# Designing a minibinder against the acetyltransferase YdaF

How can a small protein grip a surface that mixes aromatic rings, prolines and charged side chains? Nonpolar surface rewards burial, but polar groups that lose their water need new partners. This site on ribosomal N-acetyltransferase YdaF, from Streptomycetaceae, poses that problem across helices, strands and loops. Every structure and binding outcome here is a computational prediction, not a measurement.

Target: MAAMDRPRQLIECGDFVLRRWRGQNDFAPAHQLIEESLDHLRPWESWVARHSAKNTRDFLAASESKWASGEVYNYAIAKDGTLLGMCQTYRGAEPQGRHLGYWLHPAATGRGIATAATAALVKEMFTLPDVEYLEITHDASNASSAAIPRRLGFTEVRREPGSPPTAPSCSGTDVVWRLNRPTPP

Starting binder, 67 residues: MKELETLDLPPFSEEQLEQFKKQVKEWAKKNGVNIDLSNVKLDEETGKSKIKPPNARKYFPKLLIFF

Modelled complex:
Amino acid sequence: MAAMDRPRQLIECGDFVLRRWRGQNDFAPAHQLIEESLDHLRPWESWVARHSAKNTRDFLAASESKWASGEVYNYAIAKDGTLLGMCQTYRGAEPQGRHLGYWLHPAATGRGIATAATAALVKEMFTLPDVEYLEITHDASNASSAAIPRRLGFTEVRREPGSPPTAPSCSGTDVVWRLNRPTPP
Amino acid sequence: MKELETLDLPPFSEEQLEQFKKQVKEWAKKNGVNIDLSNVKLDEETGKSKIKPPNARKYFPKLLIFF
């Protein structure tokens, strides 16, 4: 495989940034971010049940290797050195499609941060020539999660059974939103 | 064309793995998908386990990202 275009490792978002994780050097702030967010995330995020120091270290190691392969690009959302959450993009079912994901520390919610971070990822992903569309998925019971893809111009394209593991409050039905690469003027 | 990928599962405990397998069986029935779970066990050397689902990127995209 020849050289592959890559997203920027640092993306400025006004008051905050999206930055590539720094491997195990980020262990302490990453682990604290997760621990402070567990109760907020537990209803909707199945991985929360497996939280541990080892799993935080494994996440950071996997983030490095998956960035190198292009499979997953994991970003910390940070303001003035304080972690506010994380966002990511990963390959979808087709080589020209990628999914986006995000979550925030509870103190960072309700401030437009998730929308701004997601918008920045959308823009960055469409600078990559192989990306023709992006998808965002949320559980049907998590109705508030529809606000971000709707606000950013995504269209609901399907509903389908969500794959296990299933988080406690999830219905098990995924709502999938898609945004196609803009056509040049 | 069908391509089967072996997926590394998250680092489940034995109890979490059994619950996951039960959920996969229920999900597979709803979707009409055939998944062989008979060989899904924790590897004693790595503490990890693997599955080989059909259309892994379509059905299990989140397992590919290791959260």
């Amino acid at each position: 495989m020849a050289a592959m275009d890559r997203p920027r490792q640092l993306i400025e978002c006004g008051d905050f940034v999206l930055r590539r994780w720094r491997g195990q050097n980020d262990f302490a702030p990453a682990h604290q971010l997760i621990e402070e967010s567990l109760d907020h995330l537990r209803p909707w995020e199945s991985w929360v049940a497996r939280h541990s120091a080892k799993n935080t270290r494994d996440f950071l190691a996997a983030s490095e290797s998956k960035w190198a392969s292009g499979e997953v690009y994991n970003y910390a959302i940070a303001k003035d050195g304080t972690l506010l959450g994380m966002c990511q993009t990963y390959r979808g079912a087709e080589p020209q499609g990628r999914h986006l994901g995000y979550w925030l520390h509870p103190a960072a919610t309700g401030r437009g941060i998730a929308t701004a971070a997601t918008a920045a990822l959308v823009k960055e992903m469409f600078t990559l020539p192989d990306v023709e569309y992006l998808e965002i998925t949320h559980d049907a019971s998590n109705a508030s999660s529809a606000a971000i893809p709707r606000r950013l111009g995504f269209t609901e394209v399907r509903r389908e059974p969500g794959s296990p593991p299933t988080a406690p409050s999830c219905s098990g039905t995924d709502v999938v939103w898609r945004l196609n690469r803009p056509t040049p003027p | 064309m069908k391509e089967l990928e072996t997926l590394d599962l998250p680092p489940f405990s034995e109890e979490q793995l059994e619950q996951f397998k039960k959920q996969v069986k229920e999900w597979a029935k709803k979707n009409g998908v055939n998944i062989d779970l008979s060989n899904v066990k924790l590897d004693e050397e790595t503490g990890k386990s693997k599955i080989k689902p059909p259309n892994a990127r379509k059905y299990f995209p989140k397992l590919l990202i290791f959260f």

The start is our first lead, and each step modifies the current lead.

## Step 1

Changing tryptophan 27 to asparagine and leucine 64 to tryptophan greatly destabilizes the predicted complex. In the lead, the binder's helical Trp27 covers target Pro161, Ser163 and Pro164, while loop residue Leu64 makes a backbone hydrogen bond to target Lys66. The variant cannot be placed reliably. Lost ring surface or added bulk could be responsible.

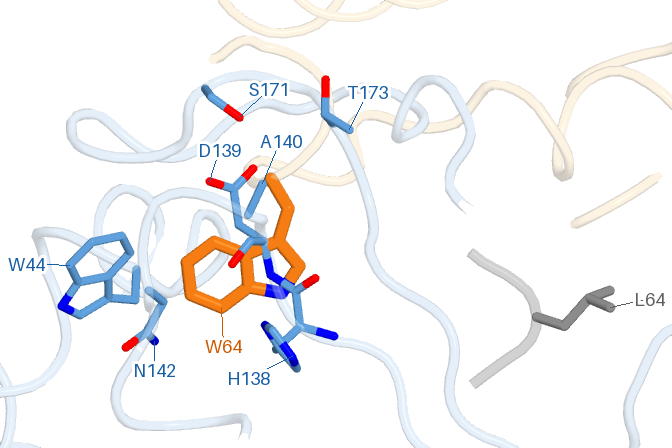
Leucine 64 to tryptophan, overlaid on the earlier pose near target Trp44 and His138, with the old side chain gray, the new orange and target residues blue. Each close-up shows one of several predicted models, with close polar atoms joined by dashes; only those that persist from model to model count as bonds in the text.

## Step 2

The binder receives arginine 57 to asparagine and leucine 64 to aspartate, and its predicted affinity falls sharply. Its loop residue Arg57 had formed a salt bridge with target Glu71 and rested against Gly92 and Ala93. Short, neutral asparagine cannot supply that bridge, but without a dependable pose the cause remains uncertain.

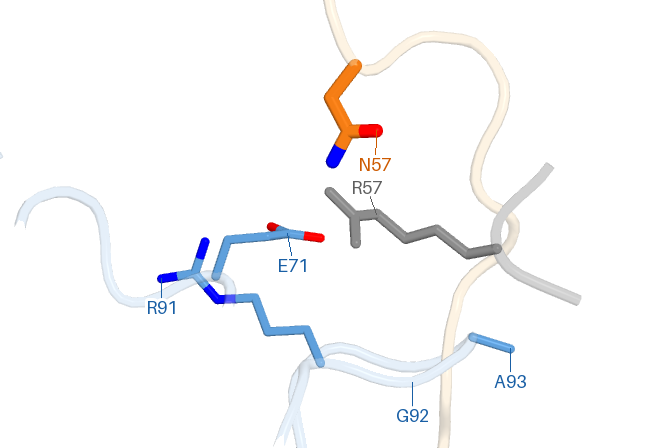
Arginine 57 to asparagine, overlaid on the earlier pose near target Glu71, Gly92 and Ala93.

## Step 3

With phenylalanine 20 to tyrosine and phenylalanine 66 to tyrosine, predicted binding deteriorates. The binder's helical Phe20 lies against target Pro164 and Pro165, while its loop residue Phe66 only grazes target Phe59 and Ala62. Either added hydroxyl might be costly to bury, though the variant's placement is too uncertain to tell.

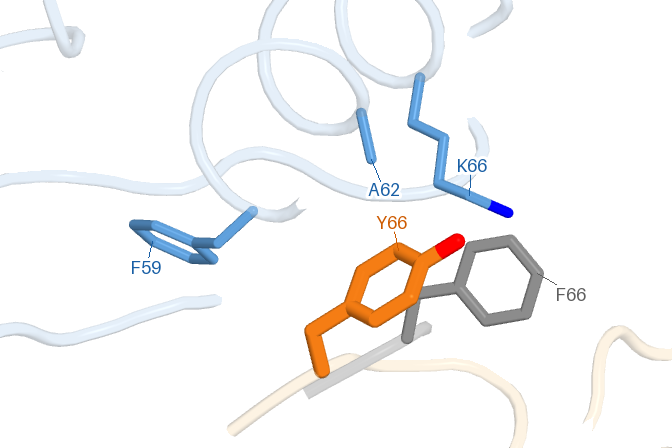
Phenylalanine 66 to tyrosine, with target Phe59, Ala62 and Lys66.

## Step 4

Changing lysine 48 to arginine and isoleucine 65 to serine greatly stabilizes the predicted complex. Binder Ile65 touched target Val72 and Tyr90; serine keeps the Tyr90 contact and hydrogen-bonds to Gln88. Arg48, also in a binder loop, just brushes target Asp58.

Elsewhere, binder Lys62 pairs with target Asp174, and binder Leu64 trades its backbone bond for contact with target Tyr90. A small polar residue may let this loop settle better, although the two changes are not separated. Both enter the current lead.

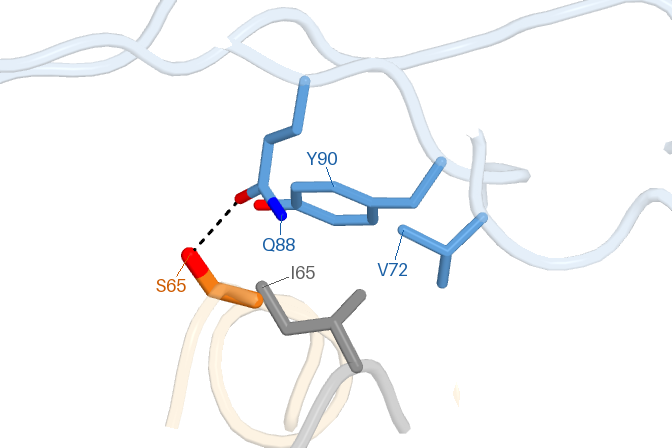
Isoleucine 65 to serine, with target Val72, Gln88 and Tyr90.

## Step 5

The binder takes proline 11 to isoleucine and phenylalanine 67 to proline, and its expected affinity falls. Loop position 11 shifts from target Asn55 to Lys54 and Asp58. Terminal Phe67 contacted target Ile34, Trp47, Phe59 and Met86 and made a backbone bond to Arg50; proline keeps only Trp47. Binder Ser65 also loses its hydrogen bond. Either change could be at fault, and the lead stays.

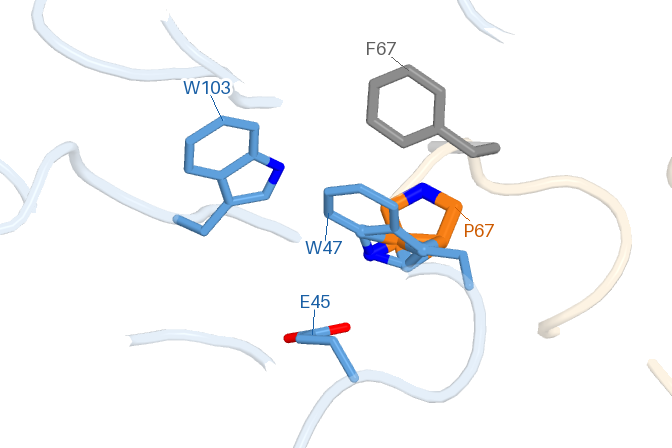
Phenylalanine 67 to proline near target Trp47 and Trp103, with the old binder overlaid on the new pose.

## Step 6

After phenylalanine 20 to asparagine and phenylalanine 66 to glycine, predicted binding deteriorates badly. In the current lead, binder Phe66 now occupies a pocket lined by target Met86, Cys87, Gln88, Gly101, Tyr102 and Trp103. No trustworthy pose emerges for the variant, plausibly because it strips rings from both this pocket and the target's proline loop.

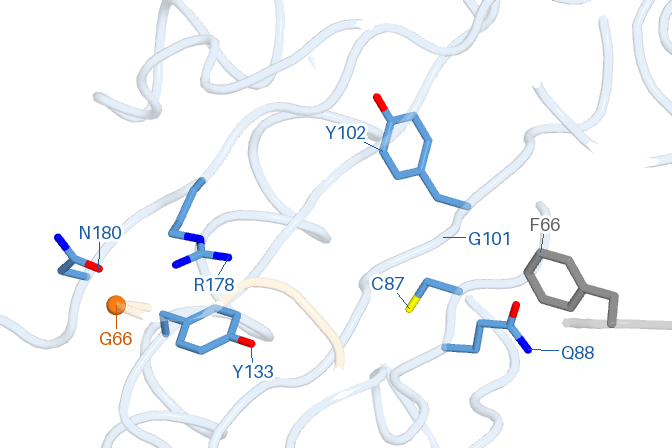
Phenylalanine 66 to glycine, overlaid on the earlier pose near target Cys87, Gln88, Gly101 and Tyr102.

## Step 7

Changing arginine 57 to lysine and serine 65 to valine destabilizes the modelled complex. Lysine keeps the bridge to target Glu71 but leaves Gly92 and Ala93. Valine touches target Val72 and Tyr90, as isoleucine did, and cannot offer Gln88 a hydroxyl. Binder Lys62 loses its bridge too, suggesting that the loop slips back toward its starting arrangement.

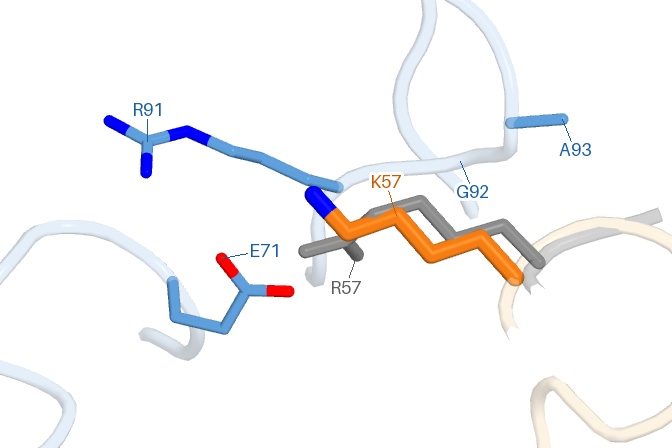
Arginine 57 to lysine, with target Glu71, Gly92 and Ala93.

## Step 8

The binder acquires proline 53 to histidine and phenylalanine 67 to proline, and its predicted affinity rises. Strand position 53 has no lasting target contact before or after, and Pro67 keeps only target Trp47 and Phe59. Binder Asp8 gains a salt bridge to target Lys66, and binder Pro61 a backbone bond to target Tyr90, although Ser65 loses its hydrogen bond.

The same Pro67 change fared poorly in step 5, so its companion matters. His53 may act through the binder's own shape, but the contacts do not establish this. Both changes join the current lead.

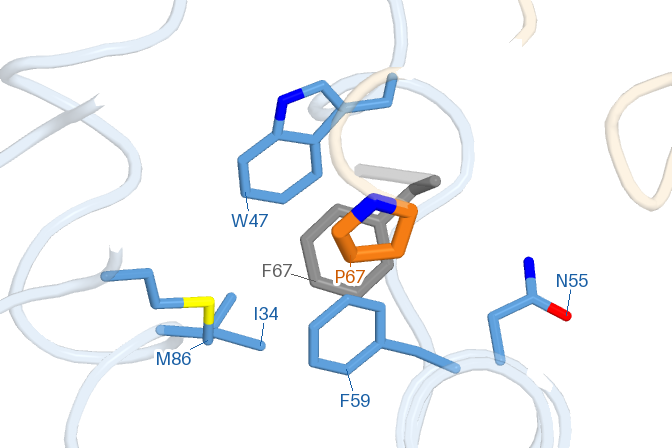
Phenylalanine 67 to proline, with target Ile34, Trp47, Phe59 and Met86.

## Step 9

With isoleucine 51 to leucine and phenylalanine 66 to glutamine, predicted binding worsens. Strand position 51 stays clear of the target. Binder Phe66 filled the pocket, now including target Trp47, whereas glutamine touches only target Phe59. A flexible amide is probably a poor substitute for a flat nonpolar ring.

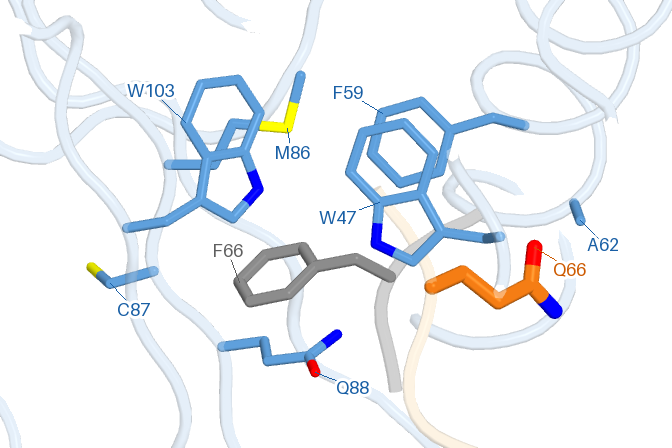
Phenylalanine 66 to glutamine, with target Trp47, Phe59, Met86 and Trp103.

## Step 10

Changing arginine 57 to isoleucine and lysine 62 to arginine leaves the predicted complex about as stable as before. Binder Arg62 preserves the bridge to target Asp174. Isoleucine gives up the bridge to target Glu71 but lies against Arg91, Gly92 and Ala93, and removes a positive charge close to Arg91. These effects may cancel. The lead is retained.

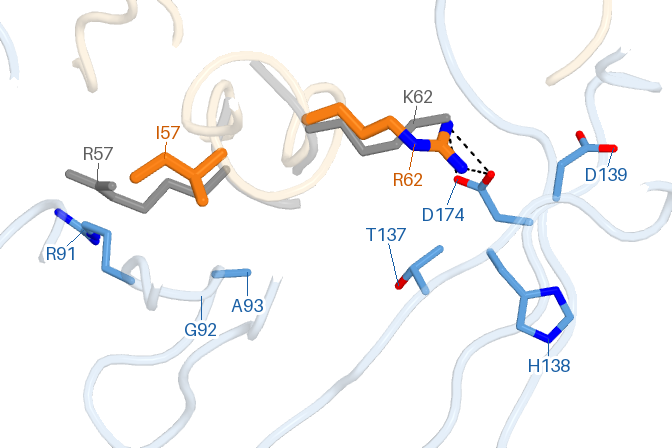
Arginine 57 to isoleucine and lysine 62 to arginine, with target Arg91, Gly92, Ala93 and Asp174.

## Step 11

The binder receives arginine 57 to asparagine and phenylalanine 66 to methionine, and its expected affinity drops steeply. Asn57 holds no persistent target contact, and Met66 keeps only target Trp47. Methionine is nonpolar, so the pocket may need ring shape as well, though the simultaneous loss at 57 clouds that inference.

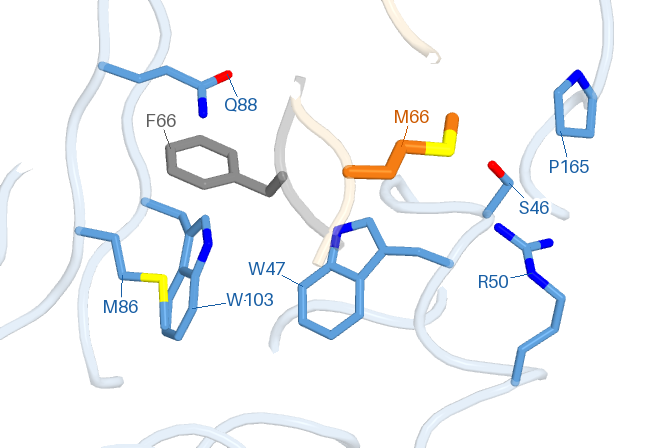
Phenylalanine 66 to methionine, with target Trp47, Met86 and Trp103.

## Step 12

After phenylalanine 12 to tyrosine and glutamine 16 to alanine, modelled binding deteriorates. Both original binder residues lie against target Arg50. Tyrosine keeps that contact from its loop, but the short alanine on the helix does not, and binder Pro61 loses its backbone bond. Reduced coverage of Arg50 is one possible cause.

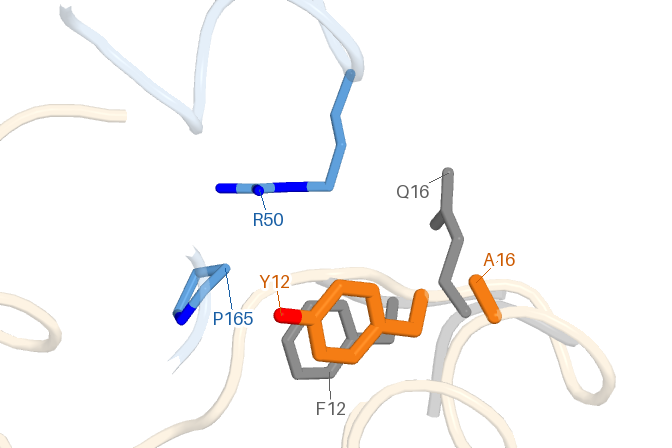
Phenylalanine 12 to tyrosine and glutamine 16 to alanine, with target Arg50 and Pro165.

## Step 13

Changing arginine 57 to asparagine and leucine 64 to phenylalanine strongly destabilizes the predicted complex. Asn57 again loses touch with the target. Binder Leu64 nestled against target Glu71, Val72 and Tyr90, whereas phenylalanine merely skims Lys66, perhaps because it is too bulky for that spot. Binder Asp8 also loses its salt bridge.

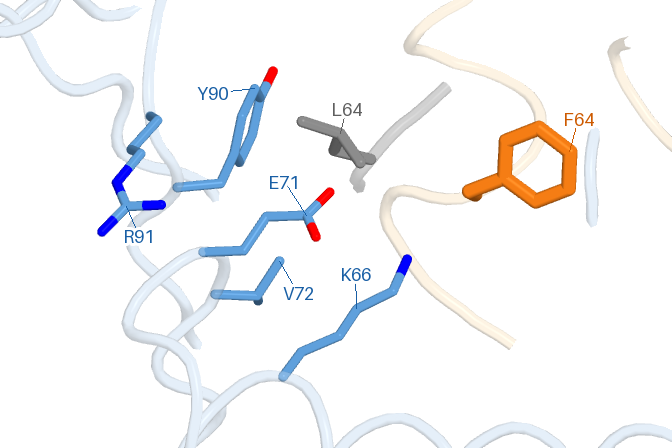
Leucine 64 to phenylalanine, with target Lys66, Glu71, Val72 and Tyr90.

## Step 14

The binder takes isoleucine 51 to leucine and phenylalanine 66 to glutamate, and its predicted affinity falls. Position 51 remains off the interface. Glutamate keeps contact with target Trp47, hydrogen-bonds to Ser46 and pairs with Arg50, but abandons the rest of the pocket. These polar gains apparently cannot replace a buried ring.

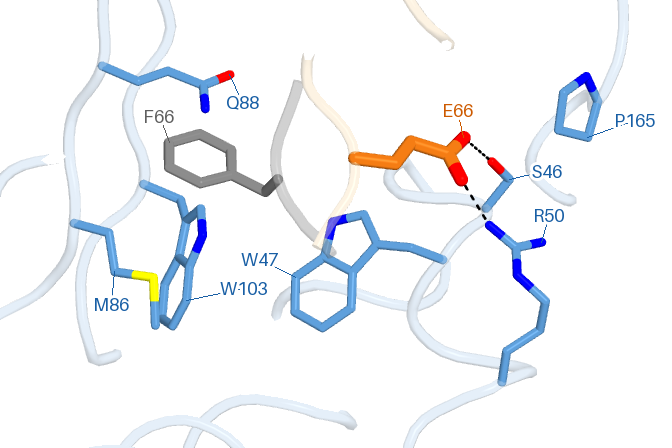
Phenylalanine 66 to glutamate, with target Ser46, Trp47 and Arg50.

## Step 15

With aspartate 8 to serine and phenylalanine 60 to leucine, predicted binding weakens. Serine, on a binder strand, loses the bridge to target Lys66. Loop residue Phe60 rested on target Ser163, while leucine only brushes Ser163 and Pro164. Either loss could matter, and new hydrogen bonds elsewhere do not appear to compensate.

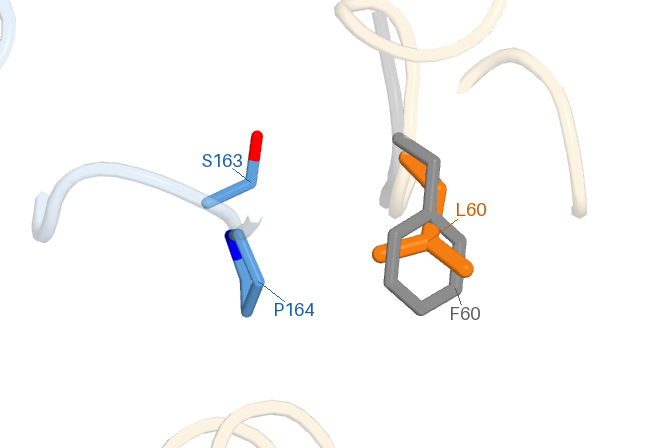
Phenylalanine 60 to leucine, with target Ser163 and Pro164.

## Step 16

Changing glutamate 3 to lysine and threonine 6 to valine leaves predicted stability essentially unchanged. Neither binder position, in a loop and a strand respectively, engages the target before or after, which probably explains why even a charge reversal is tolerated. The lead stays.

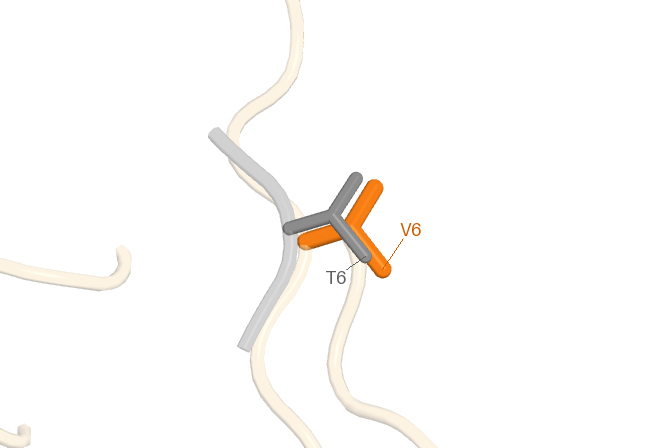
Threonine 6 to valine, with no target residue near enough to draw.

## Step 17

The binder receives glutamine 23 to glutamate and proline 67 to phenylalanine, and its predicted affinity holds roughly steady. Helical position 23 still touches target Pro164. Phe67 regains target Ile34, Met86 and the backbone bond to Arg50, but binder Phe66 loses target Trp47, and binder Pro61 its backbone bond. The neighboring rings may compete for space. The lead is kept.

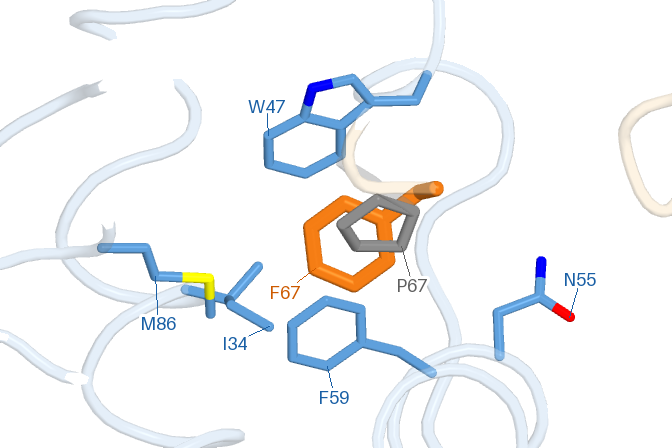
Proline 67 to phenylalanine, with target Ile34, Trp47, Phe59 and Met86.

## The resulting design

The best design comes from step 8 and carries Arg48, His53, Ser65 and Pro67. It is predicted to bind far better than the start, with a confidently modelled interface.

Final sequence: MKELETLDLPPFSEEQLEQFKKQVKEWAKKNGVNIDLSNVKLDEETGRSKIKHPNARKYFPKLLSFP

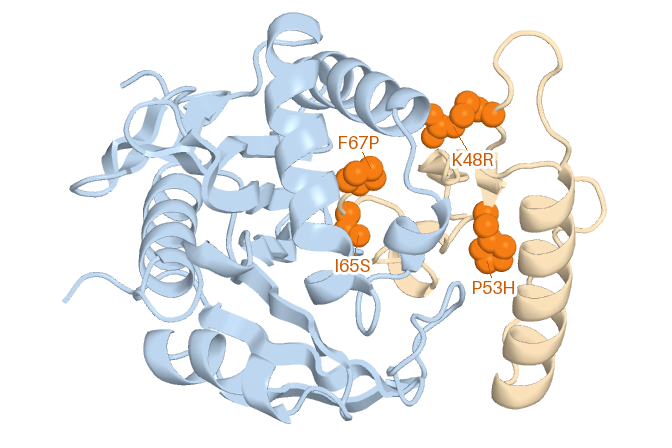
The final complex, with the target pale blue, the binder pale orange and side chains that differ from the start as orange spheres.

## What this target wants

Because changes come in pairs, individual preferences are inferences. The predictions favor two aromatic anchors: binder Phe66 in the pocket around target Trp47, Met86 and Trp103, and binder Phe20 and Trp27, supported by Phe60, along the target's Pro161 to Pro165 stretch.

Between them, the favored binder loop has leucine at 64 against target Val72 and Tyr90, a small polar residue at 65, and a positive charge at 62 for target Asp174. Position 57 accepts arginine or, alongside Arg62, isoleucine, both contacting target Gly92. Binder Asp8 complements target Lys66, while binder Phe12 and Gln16 cover target Arg50. Position 67 accommodates proline or phenylalanine, depending on context.

The predictions argue against replacing the anchoring rings, even with groups that make new polar bonds, and against asparagine at 57, bulky rings or aspartate at 64, and branched nonpolar side chains at 65.